The starting design is an antibody Fv that sits across a largely helical, acidic face of a Sel1 repeat family protein from Alcanivorax profundi.

The target sequence is MAGAADYKKHFIVANKVAKAEGEPWIDEYRTNTKDFERGKDPSAAIAEFNYLAFDGSVASSIRLCAIYAYGVESEVNPIAGLFWCGKAYEAGYKAAESIRRELFLKHWPEYEG

The starting design is VH: QVQLQESGPGLVAPSQSLSITCTVSGFSLTKSSVNWVRQPPGKGLEWLGMIYVAGFIAYNSALKSRLSISKDNSKSQVFLKMNSLHTDDTARYYCARLKRFRMDYWGQGTTLTVSS VL: DIVLTQSPASLSASVGETVTITCRASGNAKKRFAWYQQKQGKSPQLLVYYANYLADGVPSRFSGSGSGTQYSLKINSLQPEDFGSYYCQHVGLYPSTFGGGTKLEIK

Predicted complex (target, then binder):
Amino acid sequence: MAGAADYKKHFIVANKVAKAEGEPWIDEYRTNTKDFERGKDPSAAIAEFNYLAFDGSVASSIRLCAIYAYGVESEVNPIAGLFWCGKAYEAGYKAAESIRRELFLKHWPEYEG
Amino acid sequence: QVQLQESGPGLVAPSQSLSITCTVSGFSLTKSSVNWVRQPPGKGLEWLGMIYVAGFIAYNSALKSRLSISKDNSKSQVFLKMNSLHTDDTARYYCARLKRFRMDYWGQGTTLTVSS
Amino acid sequence: DIVLTQSPASLSASVGETVTITCRASGNAKKRFAWYQQKQGKSPQLLVYYANYLADGVPSRFSGSGSGTQYSLKINSLQPEDFGSYYCQHVGLYPSTFGGGTKLEIK
Repeated sequence: MAGAADYKKHFIVANKVAKAEGEPWIDEYRTNTKDFERGKDPSAAIAEFNYLAFDGSVASSIRLCAIYAYGVESEVNPIAGLFWCGKAYEAGYKAAESIRRELFLKHWPEYEG
Repeated sequence: QVQLQESGPGLVAPSQSLSITCTVSGFSLTKSSVNWVRQPPGKGLEWLGMIYVAGFIAYNSALKSRLSISKDNSKSQVFLKMNSLHTDDTARYYCARLKRFRMDYWGQGTTLTVSS
Repeated sequence: DIVLTQSPASLSASVGETVTITCRASGNAKKRFAWYQQKQGKSPQLLVYYANYLADGVPSRFSGSGSGTQYSLKINSLQPEDFGSYYCQHVGLYPSTFGGGTKLEIK
């Protein structure tokens, strides 16, 4: 399907959440976003998003949810995708639930309930 | 009012183990990370480790083999354990909140003396 | 691990002077840098975080600056209550590290 276009809407939401979360997380978030989009090694930017998300940044958890679920500049990582989409959902990002379900069913179809 | 309070044994013999509890109030361990820092008498600050909001743990690499950090979010407690104590481990031990790159609230610390 | 070289180790200054304490990191610290004041027998108190943001309640005579590997704390118009020890800290993704400290004595 048009997965590339689908993931970008989640990045737009993450940007709005990052702005609301404010300084100094927003400074790191914007740097990580630039490095992710323009860097030679997007895996380093993904690591920095993980740092912010571990520290509690919802915006970064939304980014990681989409990055790992859709394999954006990374391989699809179903375990990390389920984890960060879960954190994003718990923090109020309801769209993360459908991402989680699609990811789960794609990689564990035998647990279809 | 954000507060952190360390409690520990005060005096411990060499080769024994240390267990210090940090009890927090005024914030949730699901929203802030907690660091452990020590200060030997008359010396500087030494970072020991931290437990992140998401439950991941980082340790001072030189002490990692002897340290264990854990937390209980529902009891608002963070635990520091250190094995194989030496007299060099004599210090004041602090816990401190980290949120958004701010380590803004510190406990008053608890003194550990390691002496035979 | 990023190693911090804090200088000077000790400093004497008169009330009203301006002083600067520096901290050099062995690698790019990405402005994840903090400064603390510690009075004898007391817990450290945060002065500056993320290189140049003042913590709540910190007088405006304190300021932080820096990026990359070079960071500074400046105290304008030194007051008697400013004596004590000062520490820089890198708040990294991995182990955090502190500088060796600066003891500021007021003449």

Numbering runs sequentially along each chain. Binder residues are marked VH or VL, and unmarked residues belong to the target. The structures and the direction of every change in binding come from computation, with no measurement to confirm them.

CDR-H2 lies along F54, with VH V53 and VH A54 hydrogen-bonded to it backbone to backbone, while VH S33 bonds to D55. From CDR-H3, VH R100 reaches the backbone of E21, and VH F101 nestles among P24, W25, E28, Y51 and L52. VL K30 forms a salt bridge with E48, and VL R32 with both E28 and E48. VL Y50 and VL Y53 meet the stretch from E23 to E28, and CDR-L3 rests against Y51.

The first candidate combines VH L98N, at a leucine that grazes D55, with VL L93Q, at a leucine lying against Y51. Predicted affinity after these changes stands above that of the starting design. VH N98 hydrogen-bonds to D55, VL Q93 bonds to E48 while staying against Y51, and VL G92 gains a backbone bond to Y51. Amides plausibly suit the nearby carboxylates better than leucines do, though neither change can be credited alone. Both enter the running best.

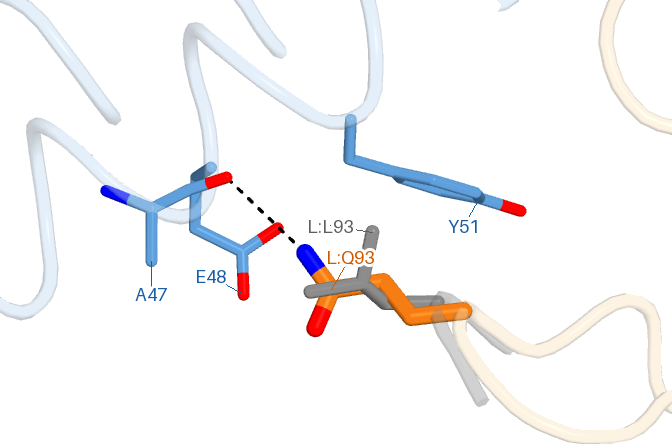
VL L93Q is shown near A47, E48 and Y51, with the old side chain gray, the new one orange and the target's residues blue. Here and below, any dashes link polar atoms that lie close in one sampled model; the text counts only contacts that most of the models share.

VH S33R replaces the CDR-H1 serine that bonds to D55. Binding to the target under this change is predicted to be severely impaired. No reliable pose emerges. Although arginine complements the charge of D55, it is probably too long for the space a serine fills.

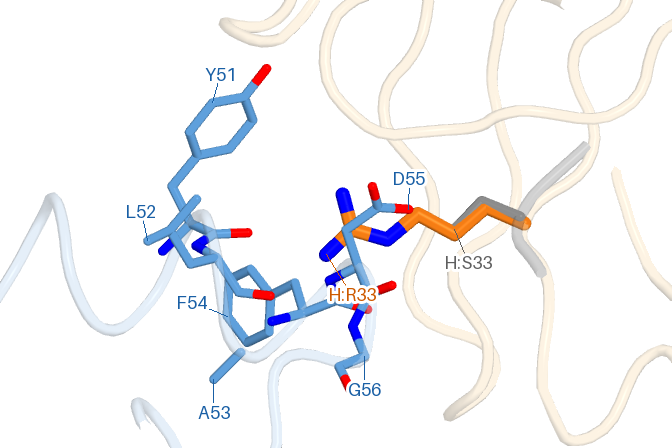
VH S33R is overlaid on the earlier design's pose, near Y51, F54 and D55.

The next candidate pairs VH R100H with VL G92D. The arginine bonds to the E21 backbone and leans on P24 and W25, and the glycine has its backbone bond to Y51. Relative to the running best, the pair greatly weakens the modelled association, and the complex cannot be placed with confidence. Histidine may lack the necessary reach, or aspartate may be unwelcome on an acidic surface.

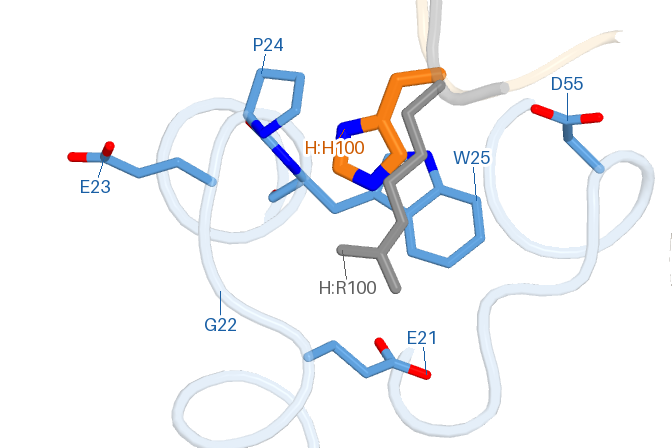
VH R100H is overlaid on the earlier design's pose, near E21, P24 and W25.

VL Y50A and VL G92S alter a tyrosine that covers P24 and E28 and bonds to the latter, and again the glycine beside Y51. Computed affinity after these changes stands far below that of the running best, with no dependable pose. Removing both ring and hydroxyl is a plausible cause, but the serine may contribute.

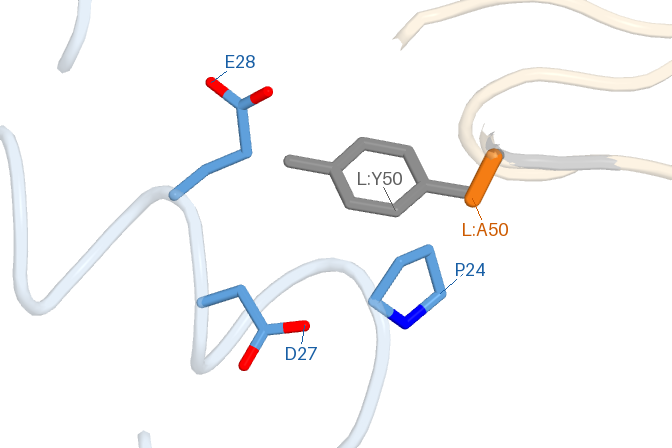
VL Y50A is overlaid on the earlier design's pose, near P24, D27 and E28.

VH R100K exchanges the arginine that meets E21, P24 and W25 for the other long cation. Binding under this change is predicted to improve. Lysine keeps the same contacts, while VL Q93 loses its bond to E48, so the contacts do not explain the gain. VH K100 joins the running best.

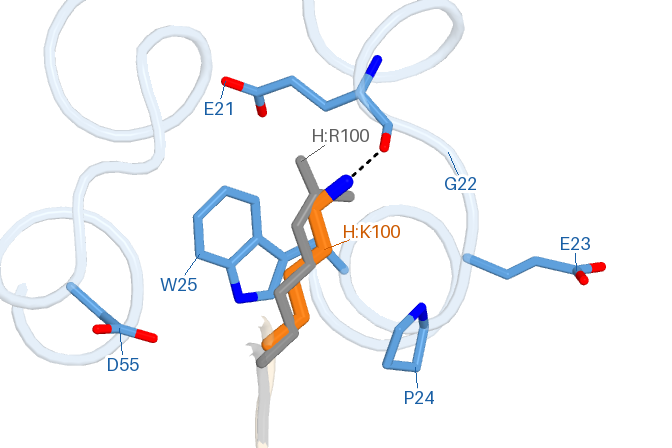
VH R100K is shown beside E21, P24 and W25.

VL Q93M replaces the glutamine, which now only rests on Y51. Relative to the running best, it leaves the predicted association essentially unaltered. Methionine touches F54 as well as Y51, but the wider contact brings no clear benefit, and the glutamine stays.

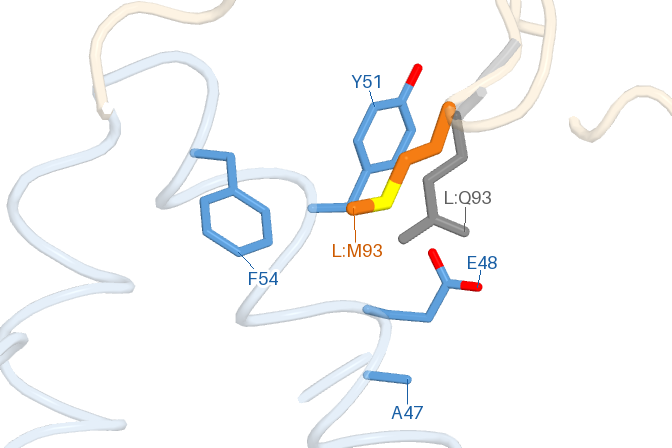
VL Q93M is shown beside E48, Y51 and F54.

VH A54D puts a carboxylate where alanine sits against F54 and pairs with its backbone. Modelled affinity after this change stands far below that of the running best. The aspartate touches K87 instead, and the bonds from VH V53 to F54 and from VH S33 to D55 disappear. New contacts from VH F101 to D55 and VL Y50 to D27 do not compensate. A charge beside this aromatic patch probably dislodges CDR-H2.

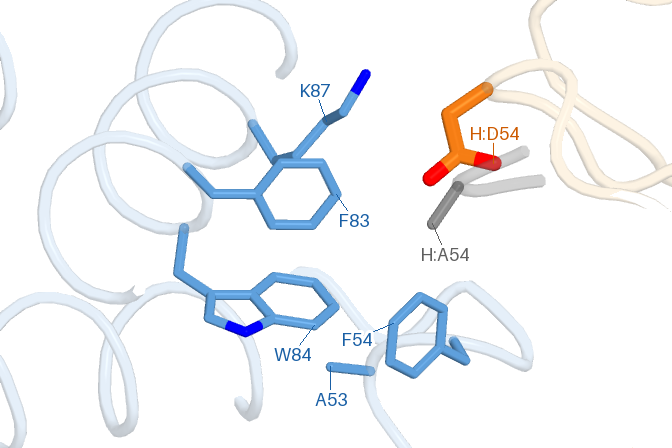
VH A54D is shown among F54, F83, W84 and K87.

VL R32P replaces the CDR-L1 arginine that bridges E28 and E48 and lies against Y51. Binding under this change is expected to be badly impaired, and no convincing pose is found. Proline offers neither charge nor reach to the glutamates, and may also distort the loop.

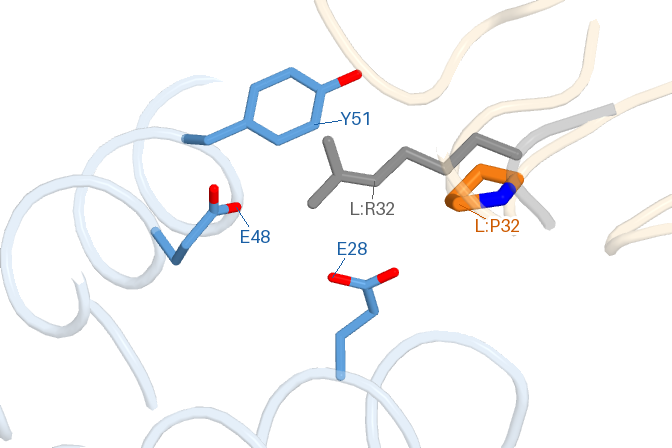
VL R32P is overlaid on the earlier design's pose, near E28, E48 and Y51.

VH F56P and VH N98D together change a ring that contacts F54 and F83 and the amide bonded to D55. Relative to the running best, they sharply weaken the computed association, leaving the pose uncertain. Lost aromatic contact and repulsion from D55 are both reasonable explanations, and this candidate cannot separate them.

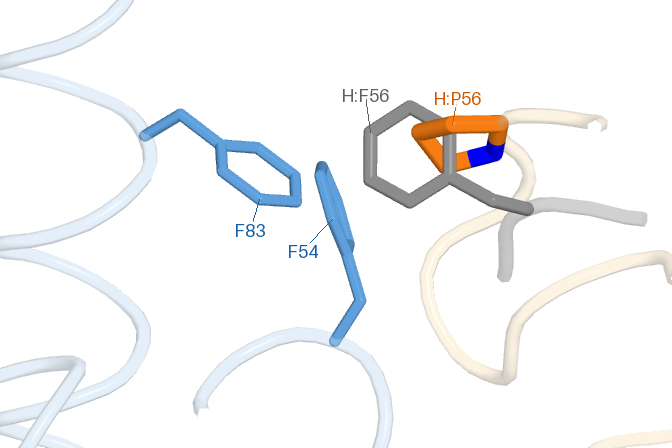
VH F56P is shown with F54 and F83.

VL Y50F removes only the hydroxyl from the tyrosine that covers P24 and bonds to E28. Predicted affinity after this change stands far below that of the running best. The ring still meets P24 and E28, but the hydrogen bond is gone. Across the interface, VH S33 and VH Y52 let go of D55, and VH V53 loses its backbone bond to F54. The hydroxyl thus seems to help position the whole Fv.

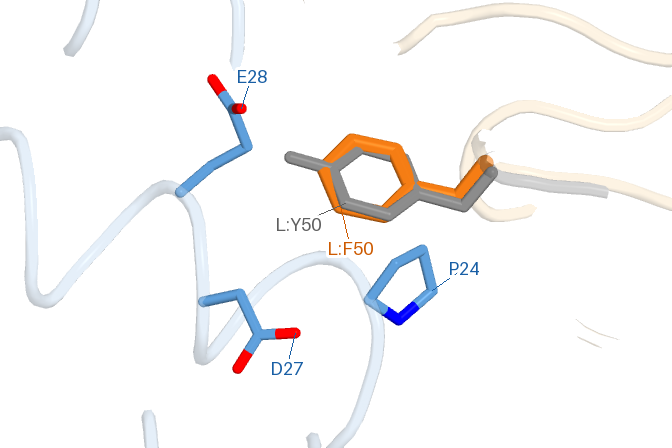
VL Y50F is shown beside P24, D27 and E28.

VL R32H, at the arginine bridging E28 and E48, comes with VL Y94F, at a tyrosine that only brushes F54. Binding under this pair is predicted to be heavily impaired, and no pose is well supported. Histidine, shorter and mostly neutral, is the likelier culprit, although its effect is not isolated.

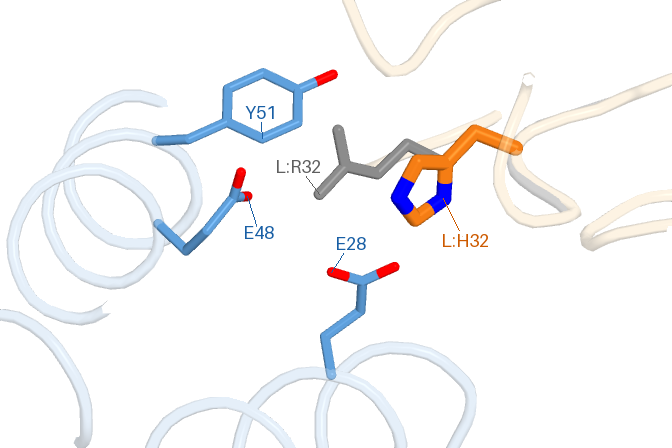
VL R32H is overlaid on the earlier design's pose, near E28, E48 and Y51.

VH S33D returns to the serine that bonds to D55. Relative to the running best, it greatly weakens the modelled association. The new carboxylate lies close to that of D55. VH F101 gains contact with D55, but VH Y52 and VH V53 lose it, and the latter's backbone bond to F54 breaks. Repulsion is the likely cause, and given the arginine result, the site appears to need a small, neutral donor.

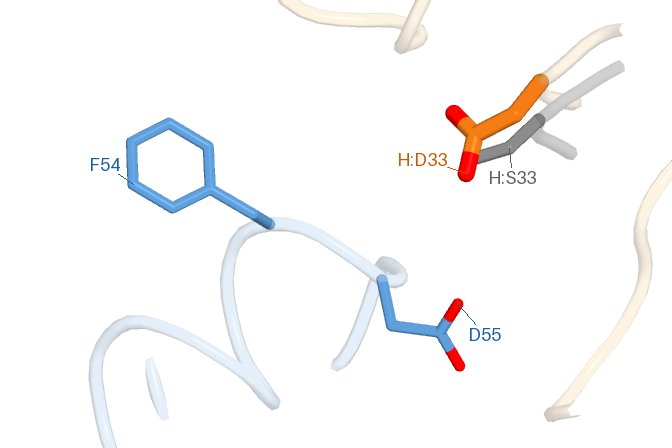
VH S33D is shown beside F54 and D55.

VL R32E and VL Y94R reverse the charge facing E28 and E48 and put a cation in place of the tyrosine at the edge of F54. Computed affinity after these changes stands far below that of the running best, without a credible pose. A glutamate facing two others should be repelled, though VL R94 may add a cost of its own.

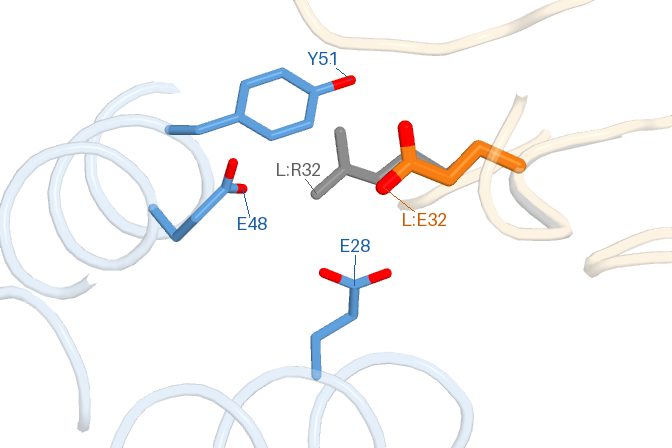
VL R32E is overlaid on the earlier design's pose, near E28, E48 and Y51.

VH K100N shortens and neutralizes the lysine reaching E21, P24 and W25, while VL Q93L restores the original leucine next to Y51. Binding under this pair is expected to be severely impaired, and the pose is unresolved. Since the starting design accommodates that leucine, suspicion falls on the asparagine, which, like histidine, lacks the length and steady charge of lysine or arginine.

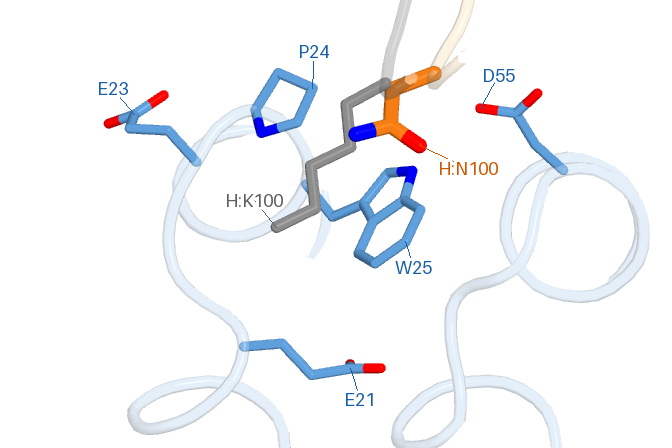
VH K100N is shown with E21, P24 and W25.

VL P95Q changes a CDR-L3 proline that has no lasting contact with the target. Relative to the running best, it strengthens the predicted association. The glutamine makes no steady contact either. VH Y52 and VL Y94 gain contact with Y51, while VL Y49 leaves P24 and VL V91 loses its backbone bond to Y51. The benefit is presumably indirect, perhaps through a resettling of the loop, and VL Q95 is carried forward.

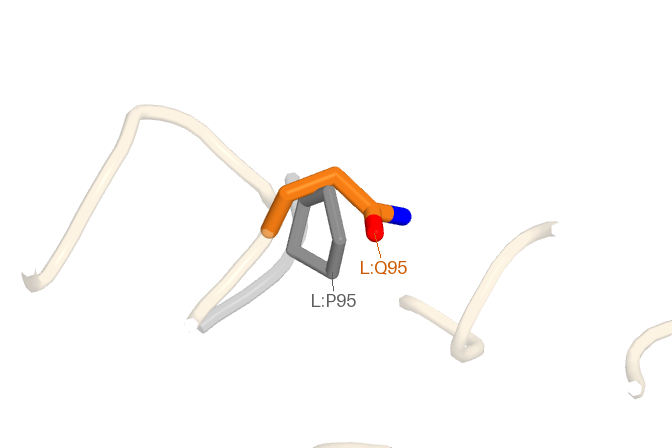
VL P95Q is shown with no target residue near enough to be drawn.

VH Y52K replaces the ring spanning Y51, F54 and D55. Modelled affinity after this change stands far below that of the running best. Lysine retains only the contact with F54, and the bonds from VH S33 to D55 and VH V53 to F54 are lost. VH K99 meets W25 and VL V91 bonds to Y51 again, to little avail. A flexible cation apparently cannot supply the broad surface of a ring, even near an aspartate.

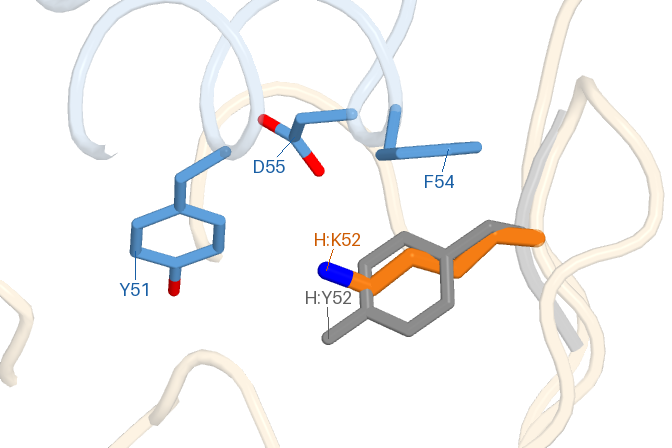
VH Y52K is shown beside Y51, F54 and D55.

VL V91Q and VL Q93M change a valine that now scarcely reaches Y51 and the glutamine resting on it. Binding under this pair is predicted to improve. VL Q91 makes a backbone bond to Y51, VL M93 spans Y51 and F54, and VH A54 reaches W84, while VL Y94 withdraws from Y51 and F54. Methionine alone made little difference earlier, which hints at a role for VL Q91, but that comparison preceded VL P95Q. Both changes enter the running best.

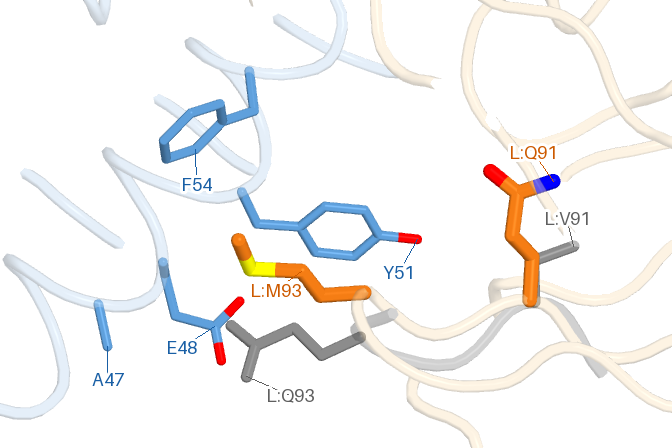
VL Q93M and VL V91Q are shown near E48, Y51 and F54.

VL Y50L puts an aliphatic side chain in place of the tyrosine that lies over P24 and bonds to E28. Relative to the running best, it greatly weakens the computed association. Leucine finds no stable contact, VH F101 loses P24 and W25, and VL Y53 slips off E23. As with phenylalanine, a nonpolar group seems unable to stand in for the tyrosine.

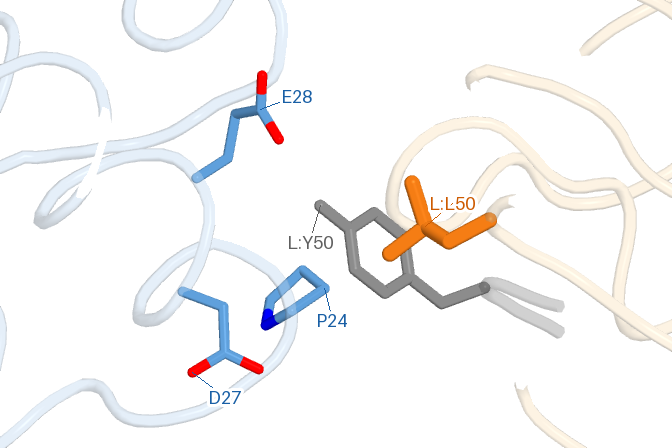
VL Y50L is shown with P24, D27 and E28.

The best design overall differs from the start by VH L98N, VH R100K, VL V91Q, VL L93M and VL P95Q. It is predicted to bind far better than the starting design, with a confidently modelled interface.

Its sequence is VH: QVQLQESGPGLVAPSQSLSITCTVSGFSLTKSSVNWVRQPPGKGLEWLGMIYVAGFIAYNSALKSRLSISKDNSKSQVFLKMNSLHTDDTARYYCARNKKFRMDYWGQGTTLTVSS VL: DIVLTQSPASLSASVGETVTITCRASGNAKKRFAWYQQKQGKSPQLLVYYANYLADGVPSRFSGSGSGTQYSLKINSLQPEDFGSYYCQHQGMYQSTFGGGTKLEIK

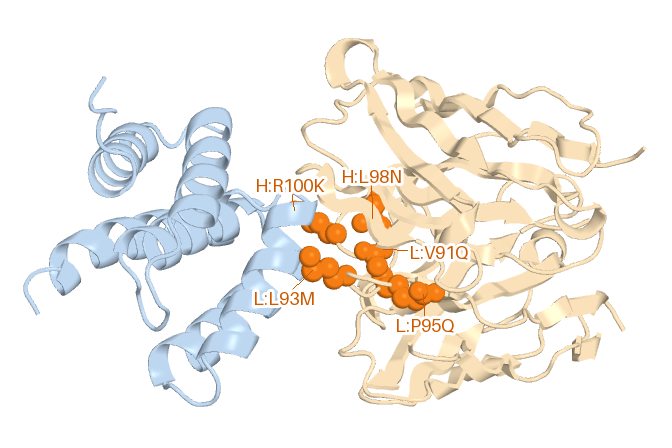
The whole final complex is shown with the target pale blue, the binder pale orange and the side chains that differ from the start as orange spheres.

On this target, the predictions favor a binder that gives each acidic site a partner of suitable size and covers the aromatic residues between them. E28 and E48 call for arginine at VL 32, and E28 also for the tyrosine hydroxyl at VL 50. D55 prefers neutral donors, serine at VH 33 and probably asparagine at VH 98. The patch of E21, P24 and W25 suits a long cation at VH 100, with lysine ahead of arginine. Y51 and F54 favor a ring at VH 52 and small, uncharged alanine at VH 54, preserving the backbone pairing of CDR-H2. VH F101 sits at the center of the interface, though no candidate tests it. CDR-L3 has more latitude, with the best design carrying glutamine at VL 91 and VL 95 and methionine at VL 93. The predictions argue against placing carboxylates near the target's acids or beside F54, crowding VH 33, shortening the cations at VL 32 and VH 100, and trading the tyrosine at VL 50 for a purely nonpolar residue.